# Nanobody variants against the acetylase RimI

The target was ribosomal protein S18 acetylase RimI from Hyphomicrobiales.

Target sequence: MSAVVIDIRYAEHSDATAIADVHERSWSEAYAGILPAVALRQMVARHGPRHWVEVIGRRRNVLVLEVGGVIAGYATFGVARQRSHARTAEIYELYLLPEYQGIGGGRLLFEETCRTLKERGFTRLIVRALTENARALEFYERRGGEIRSMAQTLFGERRMPVAVFSFKL

Starting nanobody, numbered sequentially along the chain: QLQLVESGGGLVQAGGSMRLSCAASGFNDDDQFGWHRQAPGKQRELVAKIYGGSSMYDDSVKGRFTISRDNTKNTVYLQMNSLKVEDTAVYYCAALKIERSLYVLWWGQGTQVTVSS

Predicted structure:
Amino acid sequence: MSAVVIDIRYAEHSDATAIADVHERSWSEAYAGILPAVALRQMVARHGPRHWVEVIGRRRNVLVLEVGGVIAGYATFGVARQRSHARTAEIYELYLLPEYQGIGGGRLLFEETCRTLKERGFTRLIVRALTENARALEFYERRGGEIRSMAQTLFGERRMPVAVFSFKL
Amino acid sequence: QLQLVESGGGLVQAGGSMRLSCAASGFNDDDQFGWHRQAPGKQRELVAKIYGGSSMYDDSVKGRFTISRDNTKNTVYLQMNSLKVEDTAVYYCAALKIERSLYVLWWGQGTQVTVSS
């Protein structure tokens, strides 16, 4: 029998390369067959280690999932980007390496992100998920999210339909 | 003392059934349990998990496999029906537990399941 420690902590600059790898691998797995290959490659190229150094260095809005010393996932979050009722937060991204999905890490990362946002005084959370991403829709529904609206988002030049989940914090 | 001990693996003919057991000493009702498998040369992958009375299955086993837990025996089961050659793998019991403000993922030693045509 063996044990692996799971830690959820704020990202540090030294995590930037690992987070970029999580982004690339999780997006390639999740969005192959949903997004055009060129658009997917362009999005991945724009989210390399230099991008993550900049993101991490501005605010404490990135949590990492560390499994046995490996950065296996991350979440980005902050103030909701569209005007909404007071004290609404948003999770912008939540992704795990494919081989680390299913061990409960996604749930833990989501819960710790919610705890962090609640401690900052937010009372509501929204998450946008592509309607074609069945795994994401299932994940947020199982977390108690309710679809309050439908919207569109741009991936490159392509408009993609999204469901807007709402959670009470 | 915490223990995860798998049993019930072996050789089975395609189309057959098998039940795996995981003796989960020292874990409680609020811990998450799962079965994972690893075929030769492949990464370990989720098969099924159970948490808070809810269960979840990988698409490749939905309708054929059932995860369950007997809290009185501290045992987690995986009932495998309509077995296919592709189900051949080492099957691992896993438990996710909070210990002193840390999340700890525990793995058993694994049990071999071989499905012959």
């Amino acid at each position: 029998m063996s044990a692996v420690v799971i830690d959820i902590r704020y990202a540090e600059h030294s995590d930037a390369t690992a987070i970029a790898d999580v982004h690339e691998r999780s997006w390639s797995e999740a969005y192959a067959g949903i997004l055009p290959a060129v658009a997917l490659r362009q999005m991945v190229a724009r989210h390399g280690p230099r991008h993550w150094v900049e993101v991490i260095g501005r605010r404490r809005n990135v949590l990492v999932l560390e499994v046995g010393g490996v950065i296996a996932g991350y979440a980005t979050f902050g103030v909701a980007r569209q005007r909404s009722h007071a004290r609404t937060a948003e999770i912008y991204e939540l992704y795990l390496l494919p081989e680390y999905q299913g061990i409960g890490g996604g749930r833990l990362l989501f819960e710790e992100t919610c705890r962090t946002l609640k401690e900052r005084g937010f009372t509501r959370l929204i998450v946008r998920a592509l309607t074609e991403n069945a795994r994401a829709l299932e994940f947020y529904e199982r977390r108690g999210g309710e679809i309050r609206s439908m919207a569109q988002t741009l991936f490159g030049e392509r408009r993609m339909p999204v469901a807007v989940f709402s959670f009470k914090l | 003392q915490l223990q995860l001990v798998e049993s019930g693996g072996g050789l089975v003919q395609a189309g057959g059934s098998m039940r795996l057991s995981c003796a989960a000493s020292g874990f409680n009702d609020d811990d998450q349990f799962g079965w994972h498998r690893q075929a030769p040369g492949k990464q370990r992958e989720l098969v099924a998990k159970i948490y808070g009375g809810s269960s979840m299955y990988d698409d490749s086993v939905k309708g054929r496999f059932t995860i369950s837990r007997d809290n009185t025996k501290n045992t987690v089961y995986l009932q495998m029906n309509s077995l296919k050659v592709e189900d051949t793998a080492v099957y691992y019991c896993a438990a996710l537990k909070i210990e002193r403000s840390l999340y700890v993922l525990w793995w058993g030693q694994g049990t071999q399941v071989t499905v012959s045509s």

All structures and effects described here were predicted by computation, and none was checked by experiment.

## The target's N-terminal strand and the surface around its R107

The first design substituted Y to V at position 103, in CDR3, and was predicted to be strongly deleterious relative to the starting nanobody. The tyrosine had made a main-chain hydrogen bond with target I6 while resting against target I6, I8 and L108. With valine, the complex could not be modelled reliably. Valine suits a strand, so the likelier problem was the loss of a large ring from this hydrophobic patch. The starting nanobody remained the incumbent.

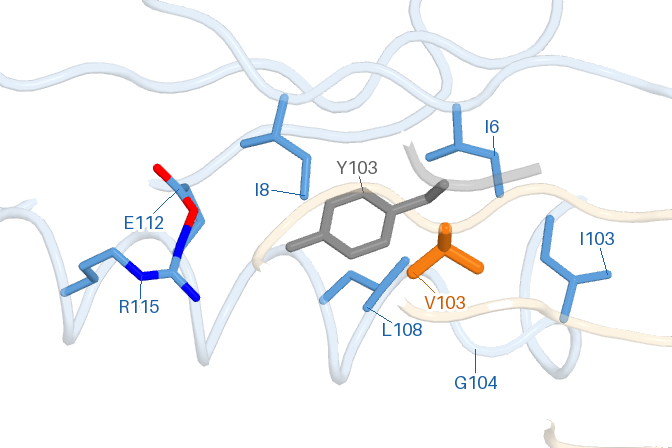
Y to V at position 103, overlaid on the incumbent's pose, with the old side chain gray, the new one orange and target residues including I6, I8 and L108 blue. The close-ups each come from a single predicted structure, whose polar contacts are dashed; only those that persist from model to model count as bonds in the text.

Combining Q to I at position 32 with W to L at position 106 sharply reduced predicted binding. In the incumbent, Q32 of CDR1 hydrogen-bonded to target R107, and W106 of CDR3 lay against target M1 and A3. Isoleucine cannot make that bond and leucine offers less surface than tryptophan, but the variant gave no dependable pose, and either substitution could have been responsible.

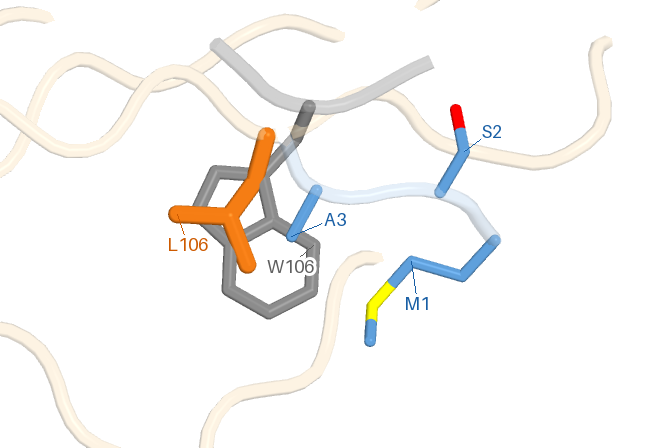
W to L at position 106, beside target M1, S2 and A3.

L to Y at position 96 was predicted to destabilize the complex severely. This CDR3 leucine had nestled against target G104 and L108, where a loop leads into a helix. No convincing arrangement emerged for the tyrosine variant, perhaps because a longer, rigid side chain with a polar tip did not fit that spot.

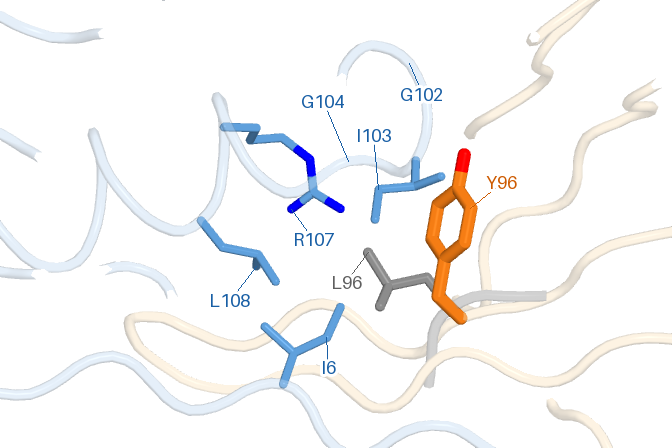
L to Y at position 96, superimposed on the incumbent's pose near target G104, R107 and L108.

The next design paired M to Y at position 56 with W to I at position 106, and predicted binding fell steeply. Binder M56, in CDR2, had only grazed target R142, whereas W106 had covered target M1 and A3. Loss of the aromatic ring was again a plausible cause, although the second substitution and an uncertain pose left that unproven.

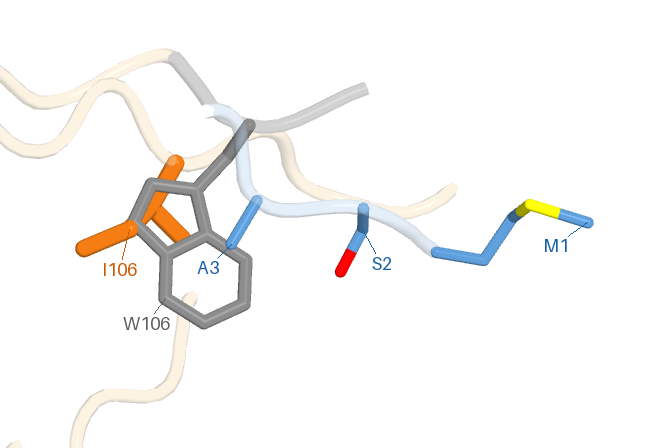
W to I at position 106, with target M1, S2 and A3.

L to V at position 105, in CDR3, was predicted to be highly deleterious. The leucine had paired its backbone with target V4 and leaned against target I103, and the valine design could not be placed with confidence. A shorter side chain that branches at the beta carbon may have been unable to reach the target loop while the strands stayed paired.

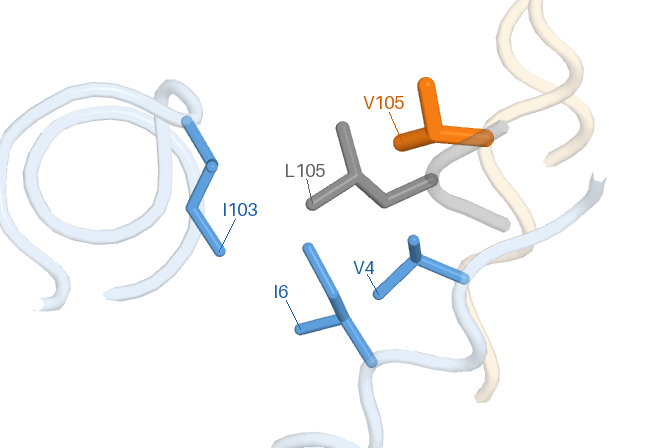
L to V at position 105, among target V4, I6 and I103.

On its own, Q to V at position 32 greatly reduced predicted binding. Valine has no amide to accept a hydrogen bond from target R107, and no trustworthy complex was obtained. This suggested that the arginine needed a polar partner, and that the earlier isoleucine at this position could have been damaging by itself.

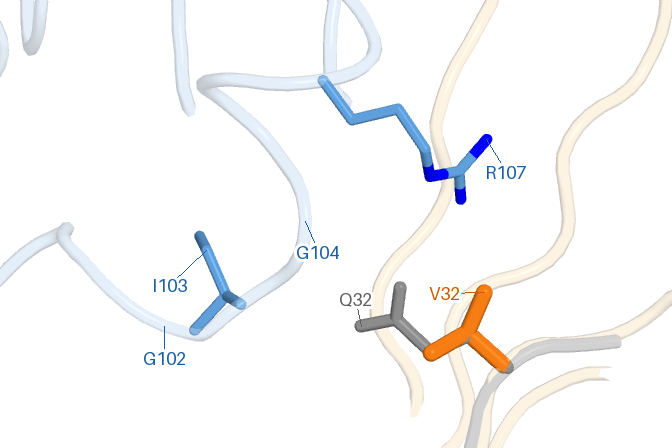
Q to V at position 32, laid onto the incumbent's pose beside target G102, I103, G104 and R107.

Y to W at position 51, together with L to I at position 105, was predicted to be strongly destabilizing. Binder Y51, in CDR2, had lain against target R107, and binder L105 against target I103; the new contacts could not be determined. Beta branching at 105 would fit the valine result, but the bulkier ring at 51 could equally have interfered. The starting nanobody was still the incumbent.

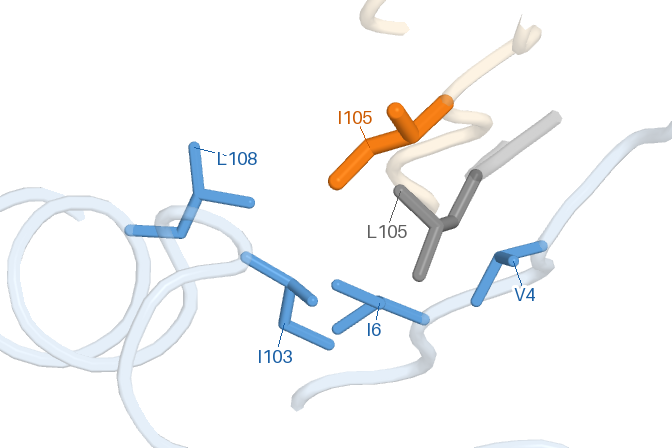
L to I at position 105, surrounded by target V4, I6, I103 and L108.

## In and around the CDR3 and CDR1 loops

I to K at position 98 greatly improved predicted binding, and this design became the incumbent. Neither residue at this CDR3 position held a persistent contact with the target. Elsewhere, however, binder Y51 gained a hydrogen bond to target R107, and binder L102 and V104 settled against target D7 and A3, respectively. The effect was presumably indirect: lysine tolerates solvent better than isoleucine and may have favored a loop conformation that lay more closely along the target strand.

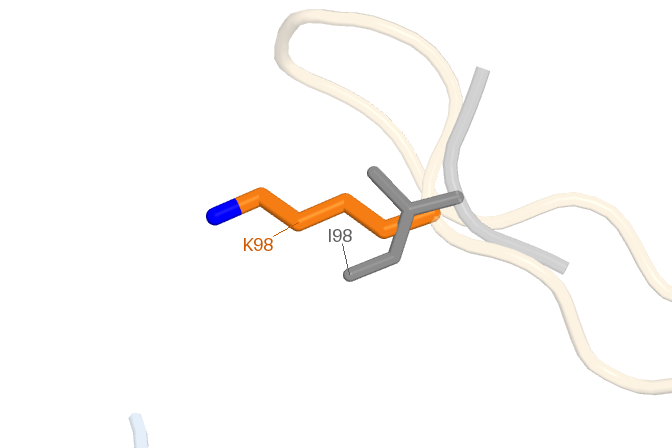
I to K at position 98, with no target residue near enough to show.

N to S at position 28 was predicted to be neutral and was not kept. Neither side chain engaged the target steadily, so exchanging small polar residues in this part of CDR1 apparently mattered little.

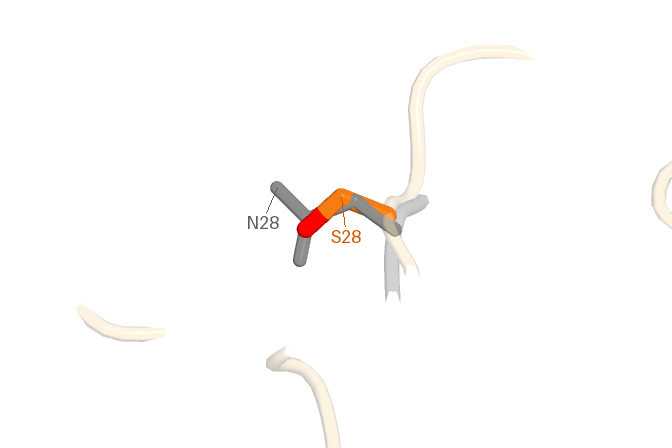
N to S at position 28, with no target residue in drawing range.

With L to N at position 96, predicted binding dropped far below the incumbent's. The leucine's contacts with target G104 and L108 gave way to an unresolved binding mode. Asparagine is close to leucine in size but polar, so this result and the tyrosine result together implied a need for both nonpolar character and moderate bulk.

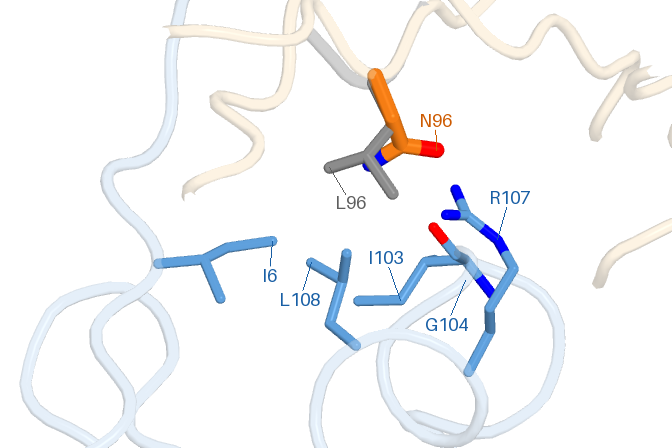
L to N at position 96, overlaid on the incumbent's pose near target I103, G104 and L108.

W to Y at position 106 left predicted binding essentially unchanged, and the incumbent kept its tryptophan. Tyrosine covered target M1 and A3 as tryptophan had. An aromatic face seemed sufficient, consistent with the poor showing of leucine and isoleucine here, though neither of those had been tried alone.

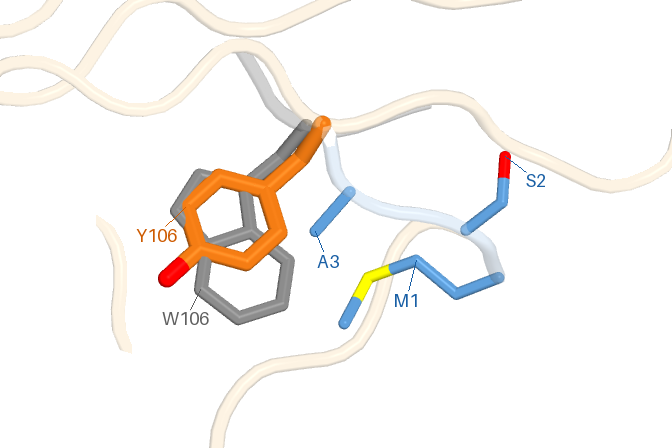
W to Y at position 106, next to target M1, S2 and A3.

A design carrying D to S at position 30 and R to G at position 100 was predicted to be beneficial, and both substitutions were carried forward. Neither position, in CDR1 and CDR3 respectively, had a lasting target contact before or after, so the contacts did not explain the gain. Altered charge or loop flexibility may have contributed, and neither substitution could be credited separately.

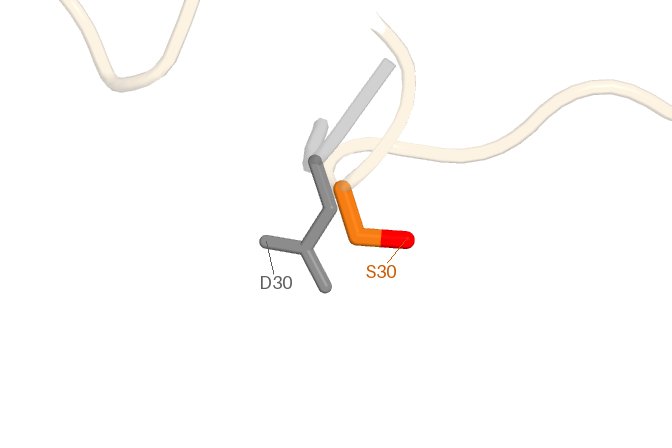
D to S at position 30, with no target residue close enough to appear.

## CDR2 and the target loop from G102 to G104

S to T at position 55 was neutral in the prediction, so serine stayed. Both residues made a backbone hydrogen bond to target R142. An interaction through the main chain would be expected to tolerate an extra methyl group on the side chain.

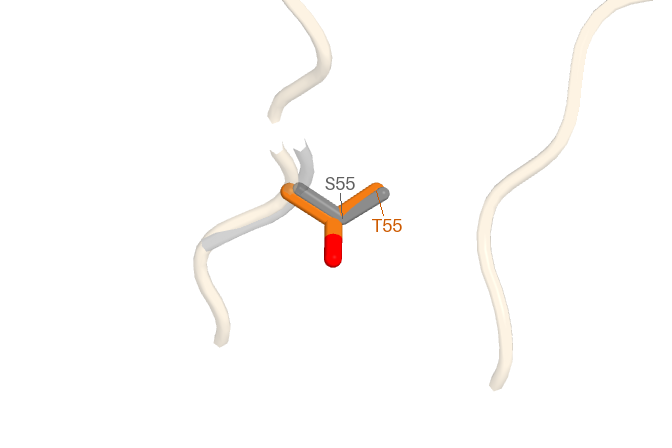
S to T at position 55, shown without target residues.

K to Q at position 49 was predicted to stabilize the complex, giving a new incumbent. The CDR2 lysine had only brushed target G102 and G104, whereas glutamine hydrogen-bonded to the backbone of target G102. Glycine leaves its main chain accessible, and a neutral amide is a good partner for it. That bond apparently outweighed the loss of packing between binder M56 and target R142, and between binder V104 and target A3.

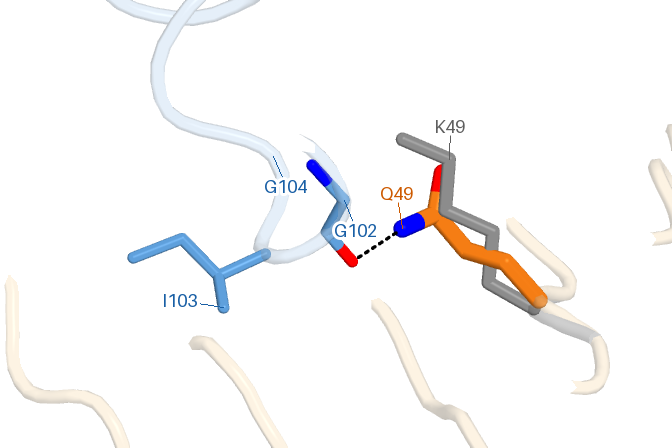
K to Q at position 49, beside target G102, I103 and G104.

L to N at position 96, now made in this incumbent, was again predicted to be strongly deleterious. This time the contacts could be read: in place of leucine's packing against target G104 and L108, asparagine hydrogen-bonded to the backbone of target I103. Binder L105 gained contact with target I6, but binder Q32 and Q49 lost their bonds to the backbones of target I103 and G102, respectively. The new bond seemed a poor trade for the hydrophobic contact and the neighboring polar network.

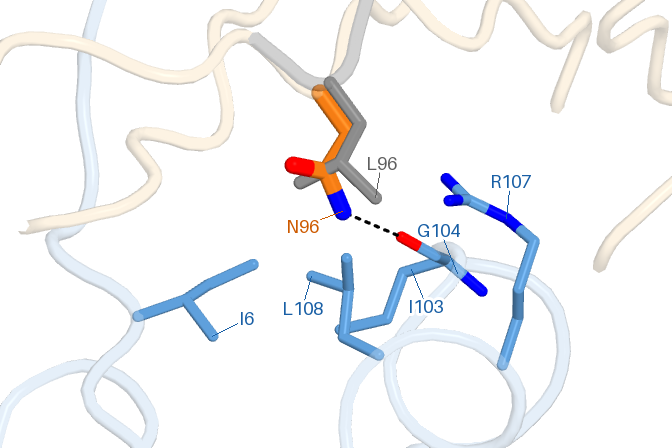
L to N at position 96, among target I6, I103, G104, R107 and L108.

## The interface as a whole

The best design combined D to S at position 30, K to Q at position 49, I to K at position 98 and R to G at position 100. Its predicted binding was greatly improved over the starting nanobody, and its interface was modelled with confidence.

Its sequence: QLQLVESGGGLVQAGGSMRLSCAASGFNDSDQFGWHRQAPGKQRELVAQIYGGSSMYDDSVKGRFTISRDNTKNTVYLQMNSLKVEDTAVYYCAALKKEGSLYVLWWGQGTQVTVSS

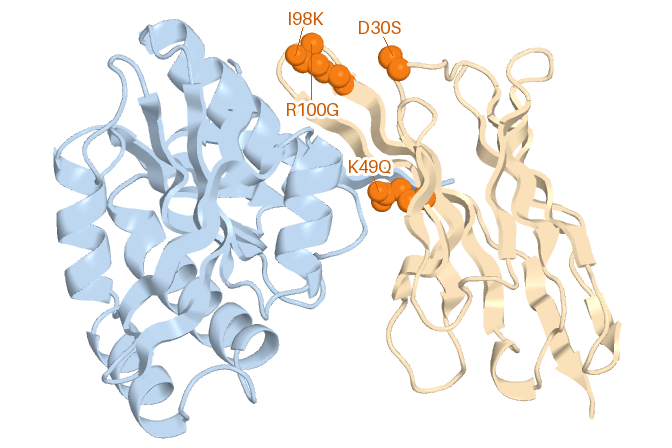
The whole final complex, with the target pale blue, the binder pale orange and side chains that differ from the start as orange spheres.

The predictions favored a binder that paired with the target's N-terminal strand, through main-chain bonds from binder Y103, L105 and W107 to target I6, V4 and S2, respectively. Side chains mattered along this stretch too. Tyrosine was preferred at binder position 103 and leucine at 105, while either tryptophan or tyrosine served at 106. Binder framework residues L4 and L46 added packing against target M1 and G102.

Around the target's G102 to L108 segment, the predictions favored leucine at binder position 96, flanked by hydrogen-bonding side chains: glutamine at 32 and 49, and tyrosine at 51, although that position was never varied alone. Away from direct contact, they favored lysine over isoleucine at 98, and serine at 30 together with glycine at 100. They argued against valine at 103 or 105, an aliphatic residue at 32, and a bulky or polar residue at 96, even one that made a hydrogen bond of its own.